Mutational analysis of an antibody Fv designed against a DUF739 family protein

The target was a bacterial protein of the DUF739 family, and the sequence used may represent a single domain of it.

Target sequence: MCEKIIFDYSKLKGKIIEKFKTQGNFAAANQLSDRSMSLKLNNGIGLSQEEILKWCKLLDIEISDIPVYFFIQKVSKTKLSREDT

Starting Fv: VH: EVQLQESGPSLVKPSQTLSLTCSVTGDSITDNSWSWIRKFPGNKLEYMGYINYGGNTYYHPSLKSRISITRDTSKNQYYLQLNSVTTEDTATYYCARLLRGYWGQGTSVTVSS VL: DIVLTQSPATLSVTPGDSVSLSCRASQSVNIGLHWYQQKSHESPRLLIKYTDTLQSGIPSRFSGSGSGTDFTLSINSVETEDFGMYFCQQGWNLPYTFGGGTKLEIK

Predicted starting complex, target first:
Amino acid sequence: MCEKIIFDYSKLKGKIIEKFKTQGNFAAANQLSDRSMSLKLNNGIGLSQEEILKWCKLLDIEISDIPVYFFIQKVSKTKLSREDT
Amino acid sequence: EVQLQESGPSLVKPSQTLSLTCSVTGDSITDNSWSWIRKFPGNKLEYMGYINYGGNTYYHPSLKSRISITRDTSKNQYYLQLNSVTTEDTATYYCARLLRGYWGQGTSVTVSS
Amino acid sequence: DIVLTQSPATLSVTPGDSVSLSCRASQSVNIGLHWYQQKSHESPRLLIKYTDTLQSGIPSRFSGSGSGTDFTLSINSVETEDFGMYFCQQGWNLPYTFGGGTKLEIK
């Protein structure tokens, strides 16, 4: 059974603030609403491969750093398995 | 303003270990990835490796048996160690933060008897 | 390793000329191609990142284009300060690699 993977975007959020000052400014740079940006950064919707590359370009992220910005899994706070949503 | 400065010996004997320091000011080395690059006589540039924000390293495969990149976060410094050098390791060595365009001024290292 | 081939090896021009420098990759590097300038006794200076994004502080006469395997750095109306070496660098696959360079020199 595949469980949904939840990513820890803390480092990515920090880079967004460093470069764009607010998530709203970054959302505007991506032609996204604040809601869409929040959903992406809170694991409500996923990021496409093309989005990851665009965000690397906008945030000056090297390709070799993609795992540390986009693919760090959150550690589960419980021992129980999550159900698929 | 971010500044990087390389330091270390300018002359190293064959078979010895080359040790270089990159001192960083204006940014924390626990943020982002920090690289070592060298430029050989004849203007050939070679990417040697990096140390990232979490302390994980990458090394060029041709150097993997001889290279070590480490850091001291309390001094905001990261280091290059290259073992068993030969005259082919003679180059100018740079530390760099690539996509921000921050480079040290470079340090010339000659490997010679 | 991805080999980057830059051409021409040397380009002699008069200030005011517009020029294009070529970088060809041995396999696709997508958009992960960057351009540097290096003058004598100086460190490399990042000009263009991710194919076409101008680095802060670089004059707008510099531009980049291409994708995949074929990339171009363009300089509109070369100025005397632009003479020096130009390198491409792919940041798509480790190990990152550099081209052999193009020397831009005064005619």

The site was largely helical, comprising target Lys11, Lys15, Glu18 and Lys19, together with Leu53, Cys56, Lys57, Ile63, Ser64, Asp65, Val68, Tyr69 and a loop from Asp60 to Glu62. All structures and binding outcomes described here were computed, and none was measured. Numbering is sequential along each chain, with Fv residues marked VH or VL. Each variant was built on and compared with the parent, the best design up to that point.

The first variant, VH Tyr50 to Leu with VH Tyr53 to Ala, was predicted to enhance affinity and became the parent. In CDR-H2, Leu packed on target Ser64 as Tyr had. Ala gave up contact with target Lys11, kept Val68 and formed a backbone hydrogen bond to Asp65. CDR-H1 also gained hydrogen bonds to target Lys11, Ser64 and Tyr69. The smaller side chains may have let both loops settle closer, although their contributions were not separated.

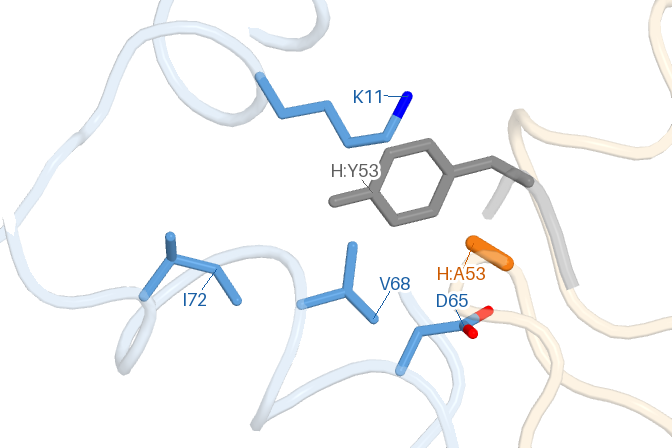
VH Tyr53 to Ala near target Lys11, Asp65, Val68 and Ile72, with the old side chain gray, the new one orange and target residues blue. Dashes in these pictures mark polar contacts in a single prediction; the text follows the consensus of the predictions, so the two can differ.

VH Leu99 to Val with VL Tyr50 to Ala gave a much weaker predicted binder than the parent. No reliable complex was modelled. VH Leu99, in CDR-H3, had rested against target Asp60 and Glu62, while VL Tyr50, in CDR-L2, had covered Cys56 and Lys57 and hydrogen-bonded to the Ile61 backbone. Shortening both probably removed support around the target loop.

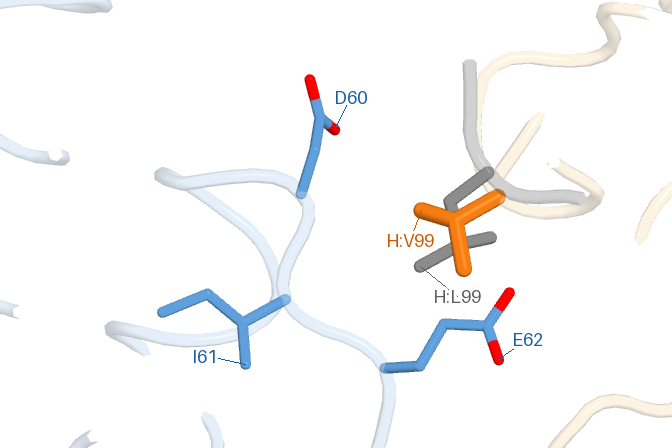
VH Leu99 to Val beside target Asp60, Ile61 and Glu62.

For VH Ser33 to Phe with VH Leu99 to Pro, predicted affinity fell sharply. The binding mode became uncertain. VH Ser33 had hydrogen-bonded to target Ser64 and Asp65, which a phenyl ring cannot do, and Pro may have distorted CDR-H3 where Leu had packed.

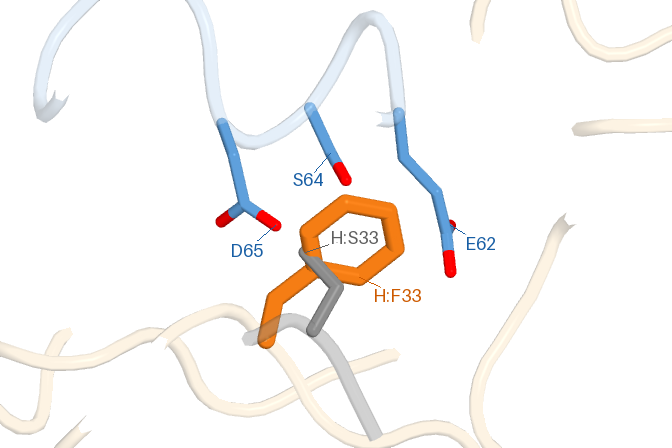
VH Ser33 to Phe, overlaid on the parent's pose, with target Glu62, Ser64 and Asp65.

With VH Asn32 to Asp and VL Gly32 to Ala, predicted binding improved, and both mutations were carried forward. The CDR-H1 Asn had hydrogen-bonded to target Lys15. Asp formed salt bridges with Lys11 and Lys15 and both packed on and hydrogen-bonded to Tyr69. The CDR-L1 Ala grazed target Ile63, where Gly had made no steady contact. Charge pairing plausibly outweighed the proximity of target Asp65 and the loss of neighbouring CDR-H1 hydrogen bonds, but the Asp was not tested alone.

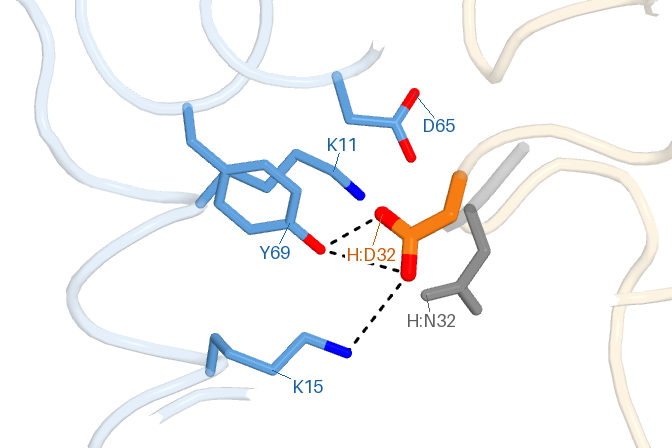
VH Asn32 to Asp among target Lys11, Lys15, Asp65 and Tyr69.

Combining VL Ile31 to Leu with VL Leu94 to Arg was a strongly affinity-reducing change in the predictions. No dependable pose emerged. VL Ile31 had packed on target Lys57, and VL Leu94 had only brushed Ser64. These modest contacts do not explain the size of the loss, though a long, charged Arg may have fitted poorly in CDR-L3.

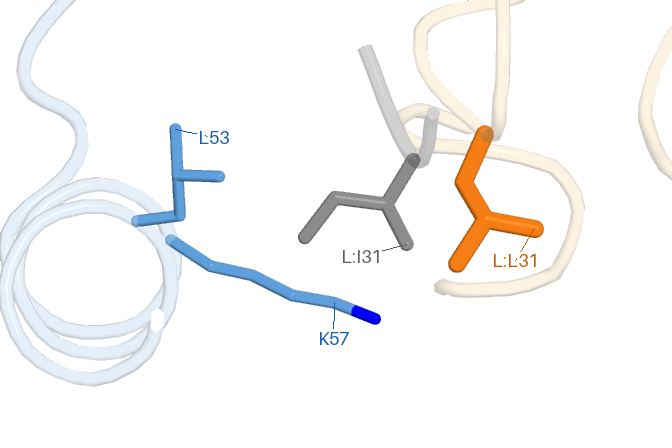
VL Ile31 to Leu near target Leu53 and Lys57.

The variant carrying VH Trp34 to Arg and VH Leu98 to Ile was a stronger predicted binder and replaced the parent. Ile packed against target Glu62, which Leu had scarcely reached. Neither Trp nor Arg contacted the target steadily, so any effect of theirs was presumably indirect. The backbone of VH Thr30 and Asp31 regained hydrogen bonds to target Lys11 and Tyr69, while packing on Tyr69 and Ile63 diminished. The gain could not be assigned to either mutation.

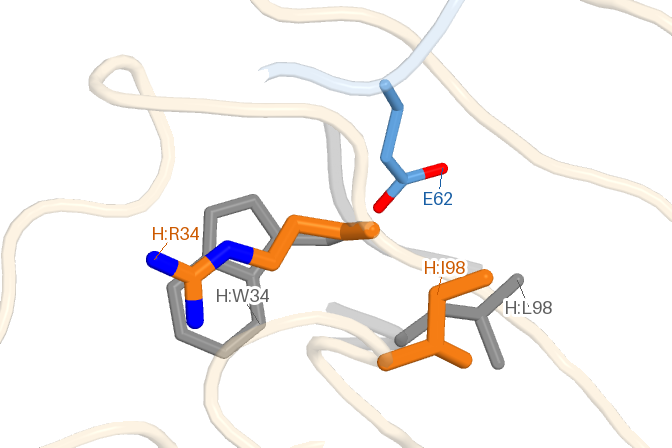
VH Leu98 to Ile and VH Trp34 to Arg, shown with target Glu62.

For VH Gly54 to Trp with VL Ala32 to Pro, computed affinity dropped steeply. The Fv could not be placed with confidence. The original residues had lain just within reach of target Val68 and Ile63, respectively. Trp may have crowded CDR-H2, or Pro may have strained CDR-L1.

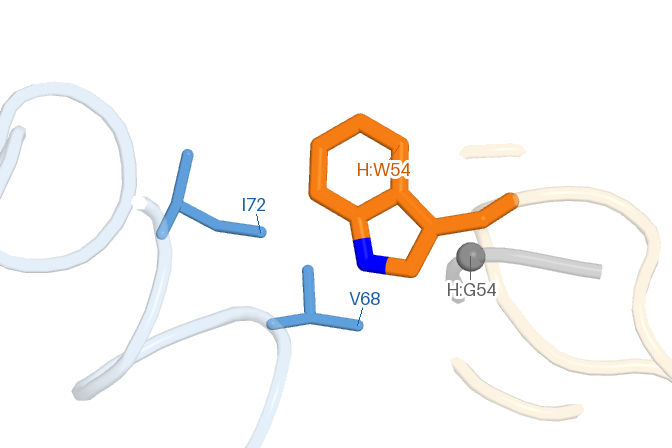
VH Gly54 to Trp, overlaid on the parent's pose, with target Val68 and Ile72.

With VH Asp31 to Glu and VL Lys49 to Ser, predicted binding suffered. Glu kept the backbone hydrogen bonds to target Lys11 and Tyr69 and added a salt bridge to Lys15, but approached the like-charged Glu18. The framework Lys had packed on target Asp60 and formed a salt bridge with it, whereas Ser offered only a hydrogen bond. The new ion pair, and the removal of a positive charge near target Lys19, apparently did not compensate.

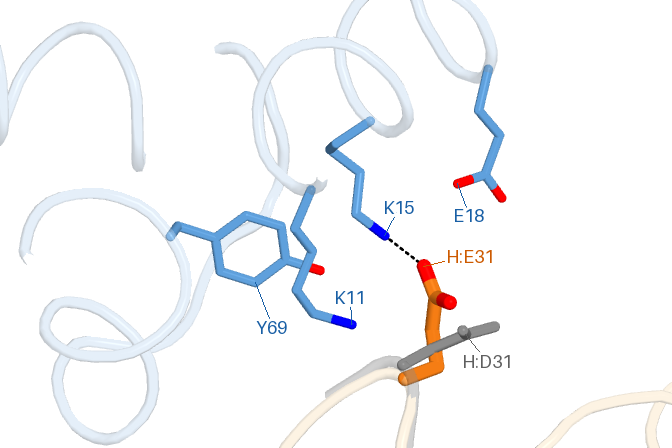
VH Asp31 to Glu with target Lys11, Lys15, Glu18 and Tyr69.

VH Leu99 to Ile with VL Tyr96 to Asp was predicted to reduce affinity. Ile preserved the packing on target Asp60 and Glu62 and added a backbone hydrogen bond to Glu62, although VH Ile98 no longer packed there. In CDR-L3, Tyr had hydrogen-bonded to target Glu62 and Ser64 and to the backbone of Ile63 and Ser64. The short, acidic Asp made no steady contact, making it the likelier cause.

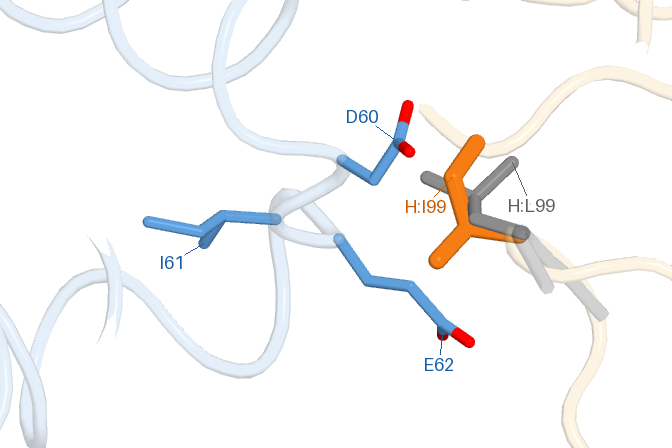
VH Leu99 to Ile beside target Asp60, Ile61 and Glu62.

Set against the parent, VH Leu50 to Phe with VL Lys49 to Gly was a far weaker predicted binder. No convincing complex was obtained. Gly could not replace the Lys salt bridge to target Asp60, and Phe put a ring where Leu had met Ser64. The starting Fv had accommodated Tyr at that position, so bulk alone was an incomplete explanation.

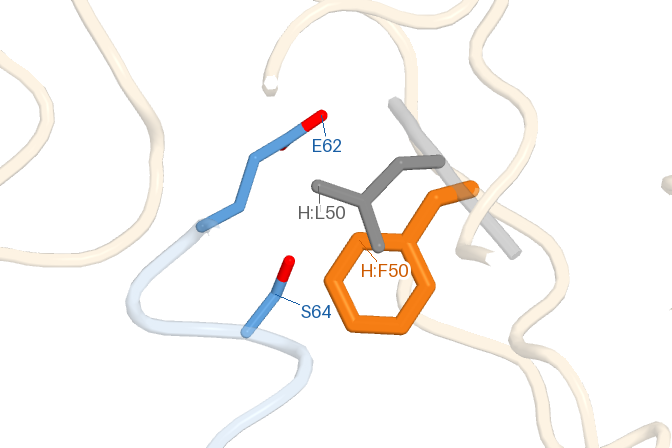
VH Leu50 to Phe, overlaid on the parent's pose, with target Glu62 and Ser64.

For VH Asp32 to Glu with VH Asn52 to Gln, predicted affinity fell markedly. Glu retained the hydrogen bond to target Tyr69 but lost the Lys15 salt bridge and pressed against the like-charged Asp65. Asn had packed on target Ser64 and hydrogen-bonded to its backbone, whereas Gln hardly reached it. Nearby CDR-H1 and CDR-H2 contacts also disappeared, suggesting that side-chain length mattered even with the chemistry conserved.

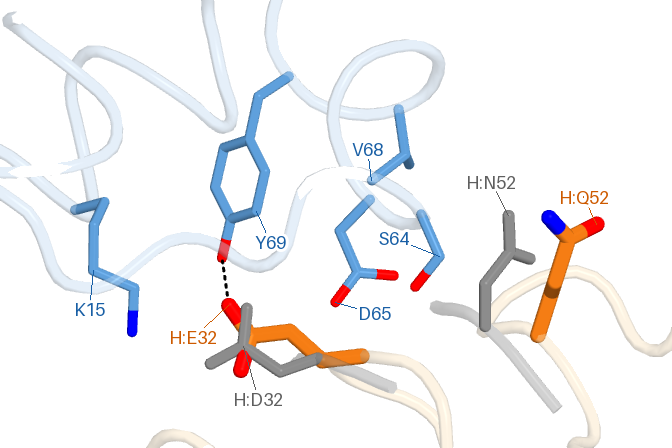
VH Asp32 to Glu and VH Asn52 to Gln with target Lys15, Ser64, Asp65, Val68 and Tyr69.

With VH Asp32 to Tyr and VH Gly54 to Met, modelled binding suffered badly. Tyr packed on and hydrogen-bonded to target Lys15, but the salt bridge and the bond to Tyr69 were gone. Met extended the slight Gly contact into packing on target Val68 and Ile72, yet VH Leu50 and Asn52 lost contacts with Ser64. The added hydrophobic surface seemingly could not make up for these losses.

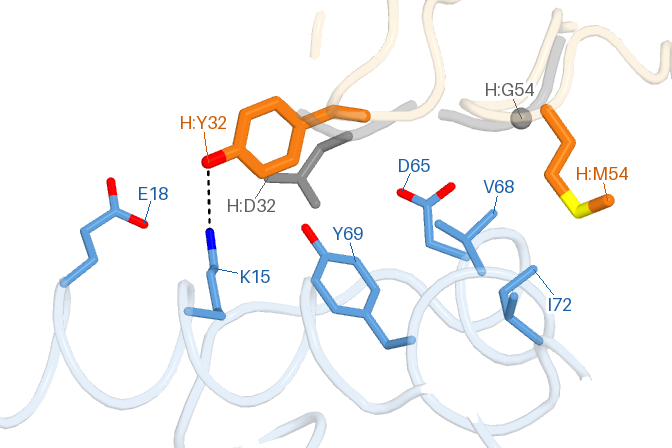
VH Asp32 to Tyr and VH Gly54 to Met with target Lys15, Glu18, Asp65, Val68, Tyr69 and Ile72.

VH Ala53 to Gly with VH Arg100 to Lys was predicted to be roughly affinity-neutral, and the parent was retained. Gly kept the backbone hydrogen bond to target Asp65 but lost the packing on Val68. Lys, like Arg, lay near target Lys15, but lacked the salt bridge to Glu18. Neither lost contact appeared essential.

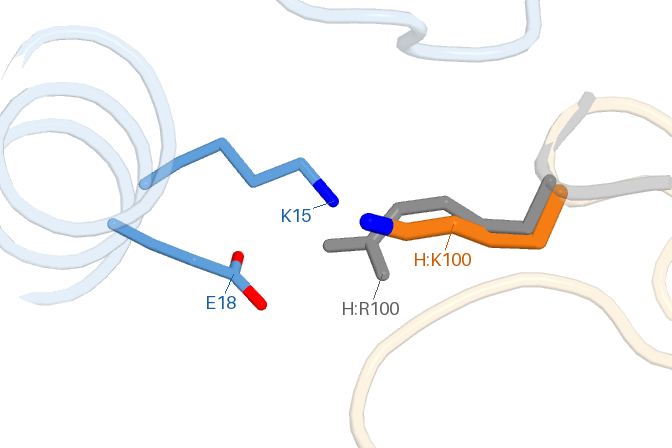
VH Arg100 to Lys near target Lys15 and Glu18.

The variant pairing VH Arg100 to Lys with VL Trp92 to Tyr was an about equivalent predicted binder and was not adopted. Lys again lacked the bridge to target Glu18, this time lying near Lys19. In CDR-L3, Trp had spanned target Leu53 and Ile63, and Tyr covered only Leu53. A smaller aromatic ring thus seemed sufficient.

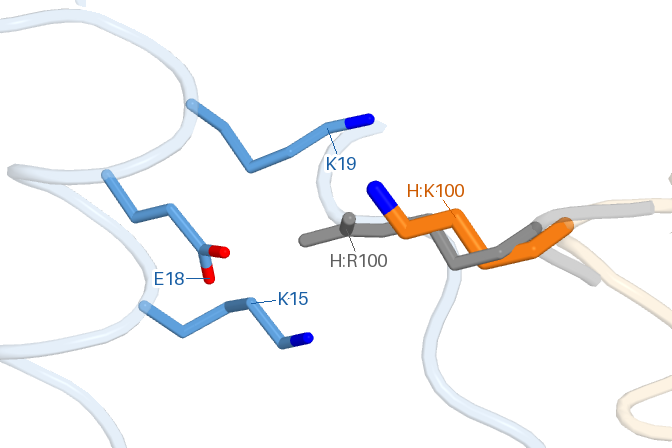
VH Arg100 to Lys with target Lys15, Glu18 and Lys19.

For VH Asp32 to Glu with VH Leu99 to Phe, computed affinity fell considerably. Glu once more traded the salt bridge with target Lys15 for close contact with Asp65, and CDR-H1 backbone hydrogen bonds were lost. Phe extended the packing on the target loop to Ile61, and VH Arg100 gained a salt bridge to Asp60. The recurring losses pointed to the Glu, without proving it responsible.

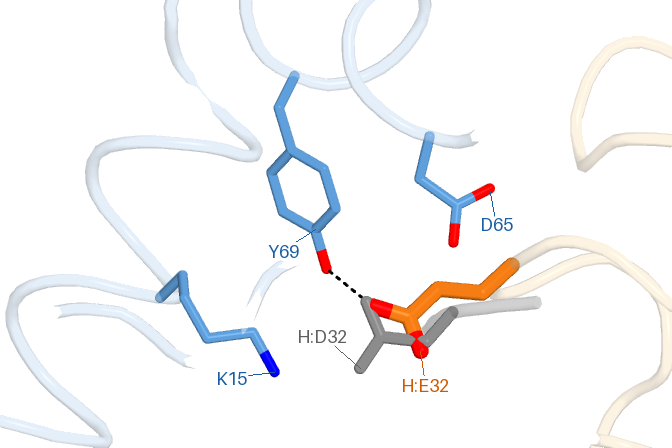
VH Asp32 to Glu near target Lys15, Asp65 and Tyr69.

With VH Ser33 to Asn and VH Leu99 to Lys, predicted binding deteriorated greatly. No trustworthy pose was found. Asn may have been too large to reproduce the Ser hydrogen bonds to target Ser64 and Asp65. Lys, although opposite in charge to target Asp60 and Glu62, may have packed on them less well than Leu.

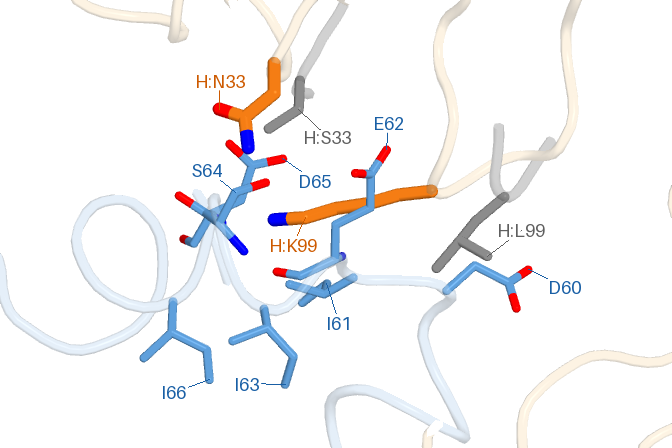
VH Ser33 to Asn and VH Leu99 to Lys, overlaid on the parent's pose, with target Asp60 through Ile66.

VH Leu50 to Gln with VL Tyr96 to Phe was an affinity-reducing change by prediction. Gln replaced packing on target Ser64 with a hydrogen bond. Phe, lacking the hydroxyl, lost the Tyr hydrogen bonds and only skimmed target Glu62 and Ser64. VH Ser33, Asn52 and Ala53 also lost hydrogen bonds to target Ser64 or Asp65, suggesting a wider loosening of this polar network.

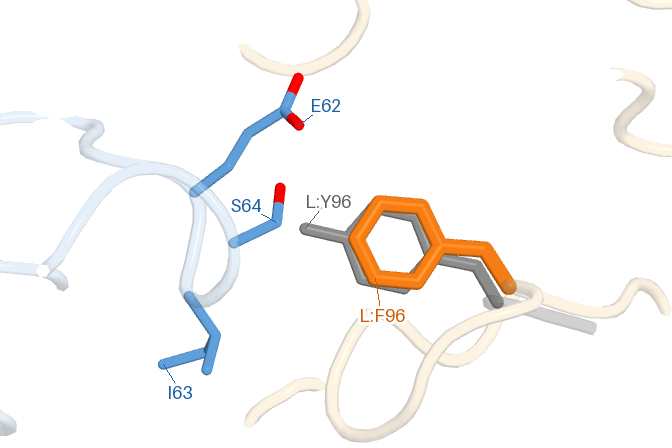
VL Tyr96 to Phe beside target Glu62, Ile63 and Ser64.

The best design overall carried VH Asn32 to Asp, Trp34 to Arg, Tyr50 to Leu, Tyr53 to Ala and Leu98 to Ile, together with VL Gly32 to Ala. It was predicted to bind far better than the starting Fv, through a confidently modelled interface.

Final Fv: VH: EVQLQESGPSLVKPSQTLSLTCSVTGDSITDDSRSWIRKFPGNKLEYMGLINAGGNTYYHPSLKSRISITRDTSKNQYYLQLNSVTTEDTATYYCARILRGYWGQGTSVTVSS VL: DIVLTQSPATLSVTPGDSVSLSCRASQSVNIALHWYQQKSHESPRLLIKYTDTLQSGIPSRFSGSGSGTDFTLSINSVETEDFGMYFCQQGWNLPYTFGGGTKLEIK

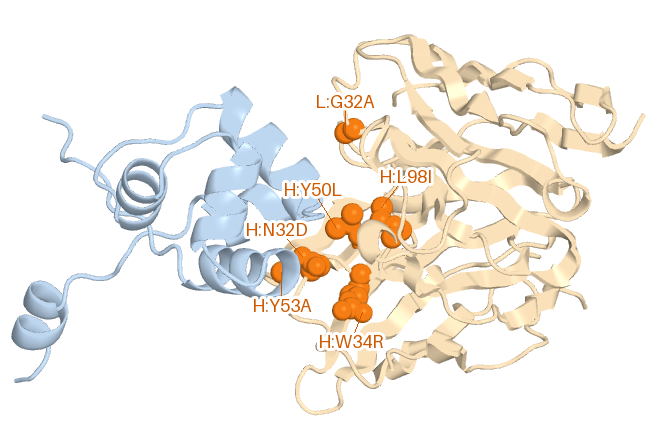
The final complex, with the target pale blue, the Fv pale orange and side chains differing from the start as orange spheres.

Because mutations were made in pairs, preferences at single positions remained inferences. The predictions favored short polar side chains facing target Lys15, Ser64, Asp65 and Tyr69, namely Asp at VH 32, Ser at VH 33 and Asn at VH 52, supported by compact residues at VH 53 and 54. Around the acidic target loop, they favored aliphatic packing from VH Ile98 and Leu99, a positive charge at VL 49 opposite Asp60, and Tyr at VL 50 and VL 96 to supply hydrogen bonds. Leu suited VH 50, while VH 100 tolerated Arg or Lys and VL 92 tolerated Trp or Tyr. The predictions argued against enlarging VH 32, 33, 52 or 54, introducing Pro into the contacting loops, and removing the VL Lys49 charge or the VL Tyr96 hydroxyl.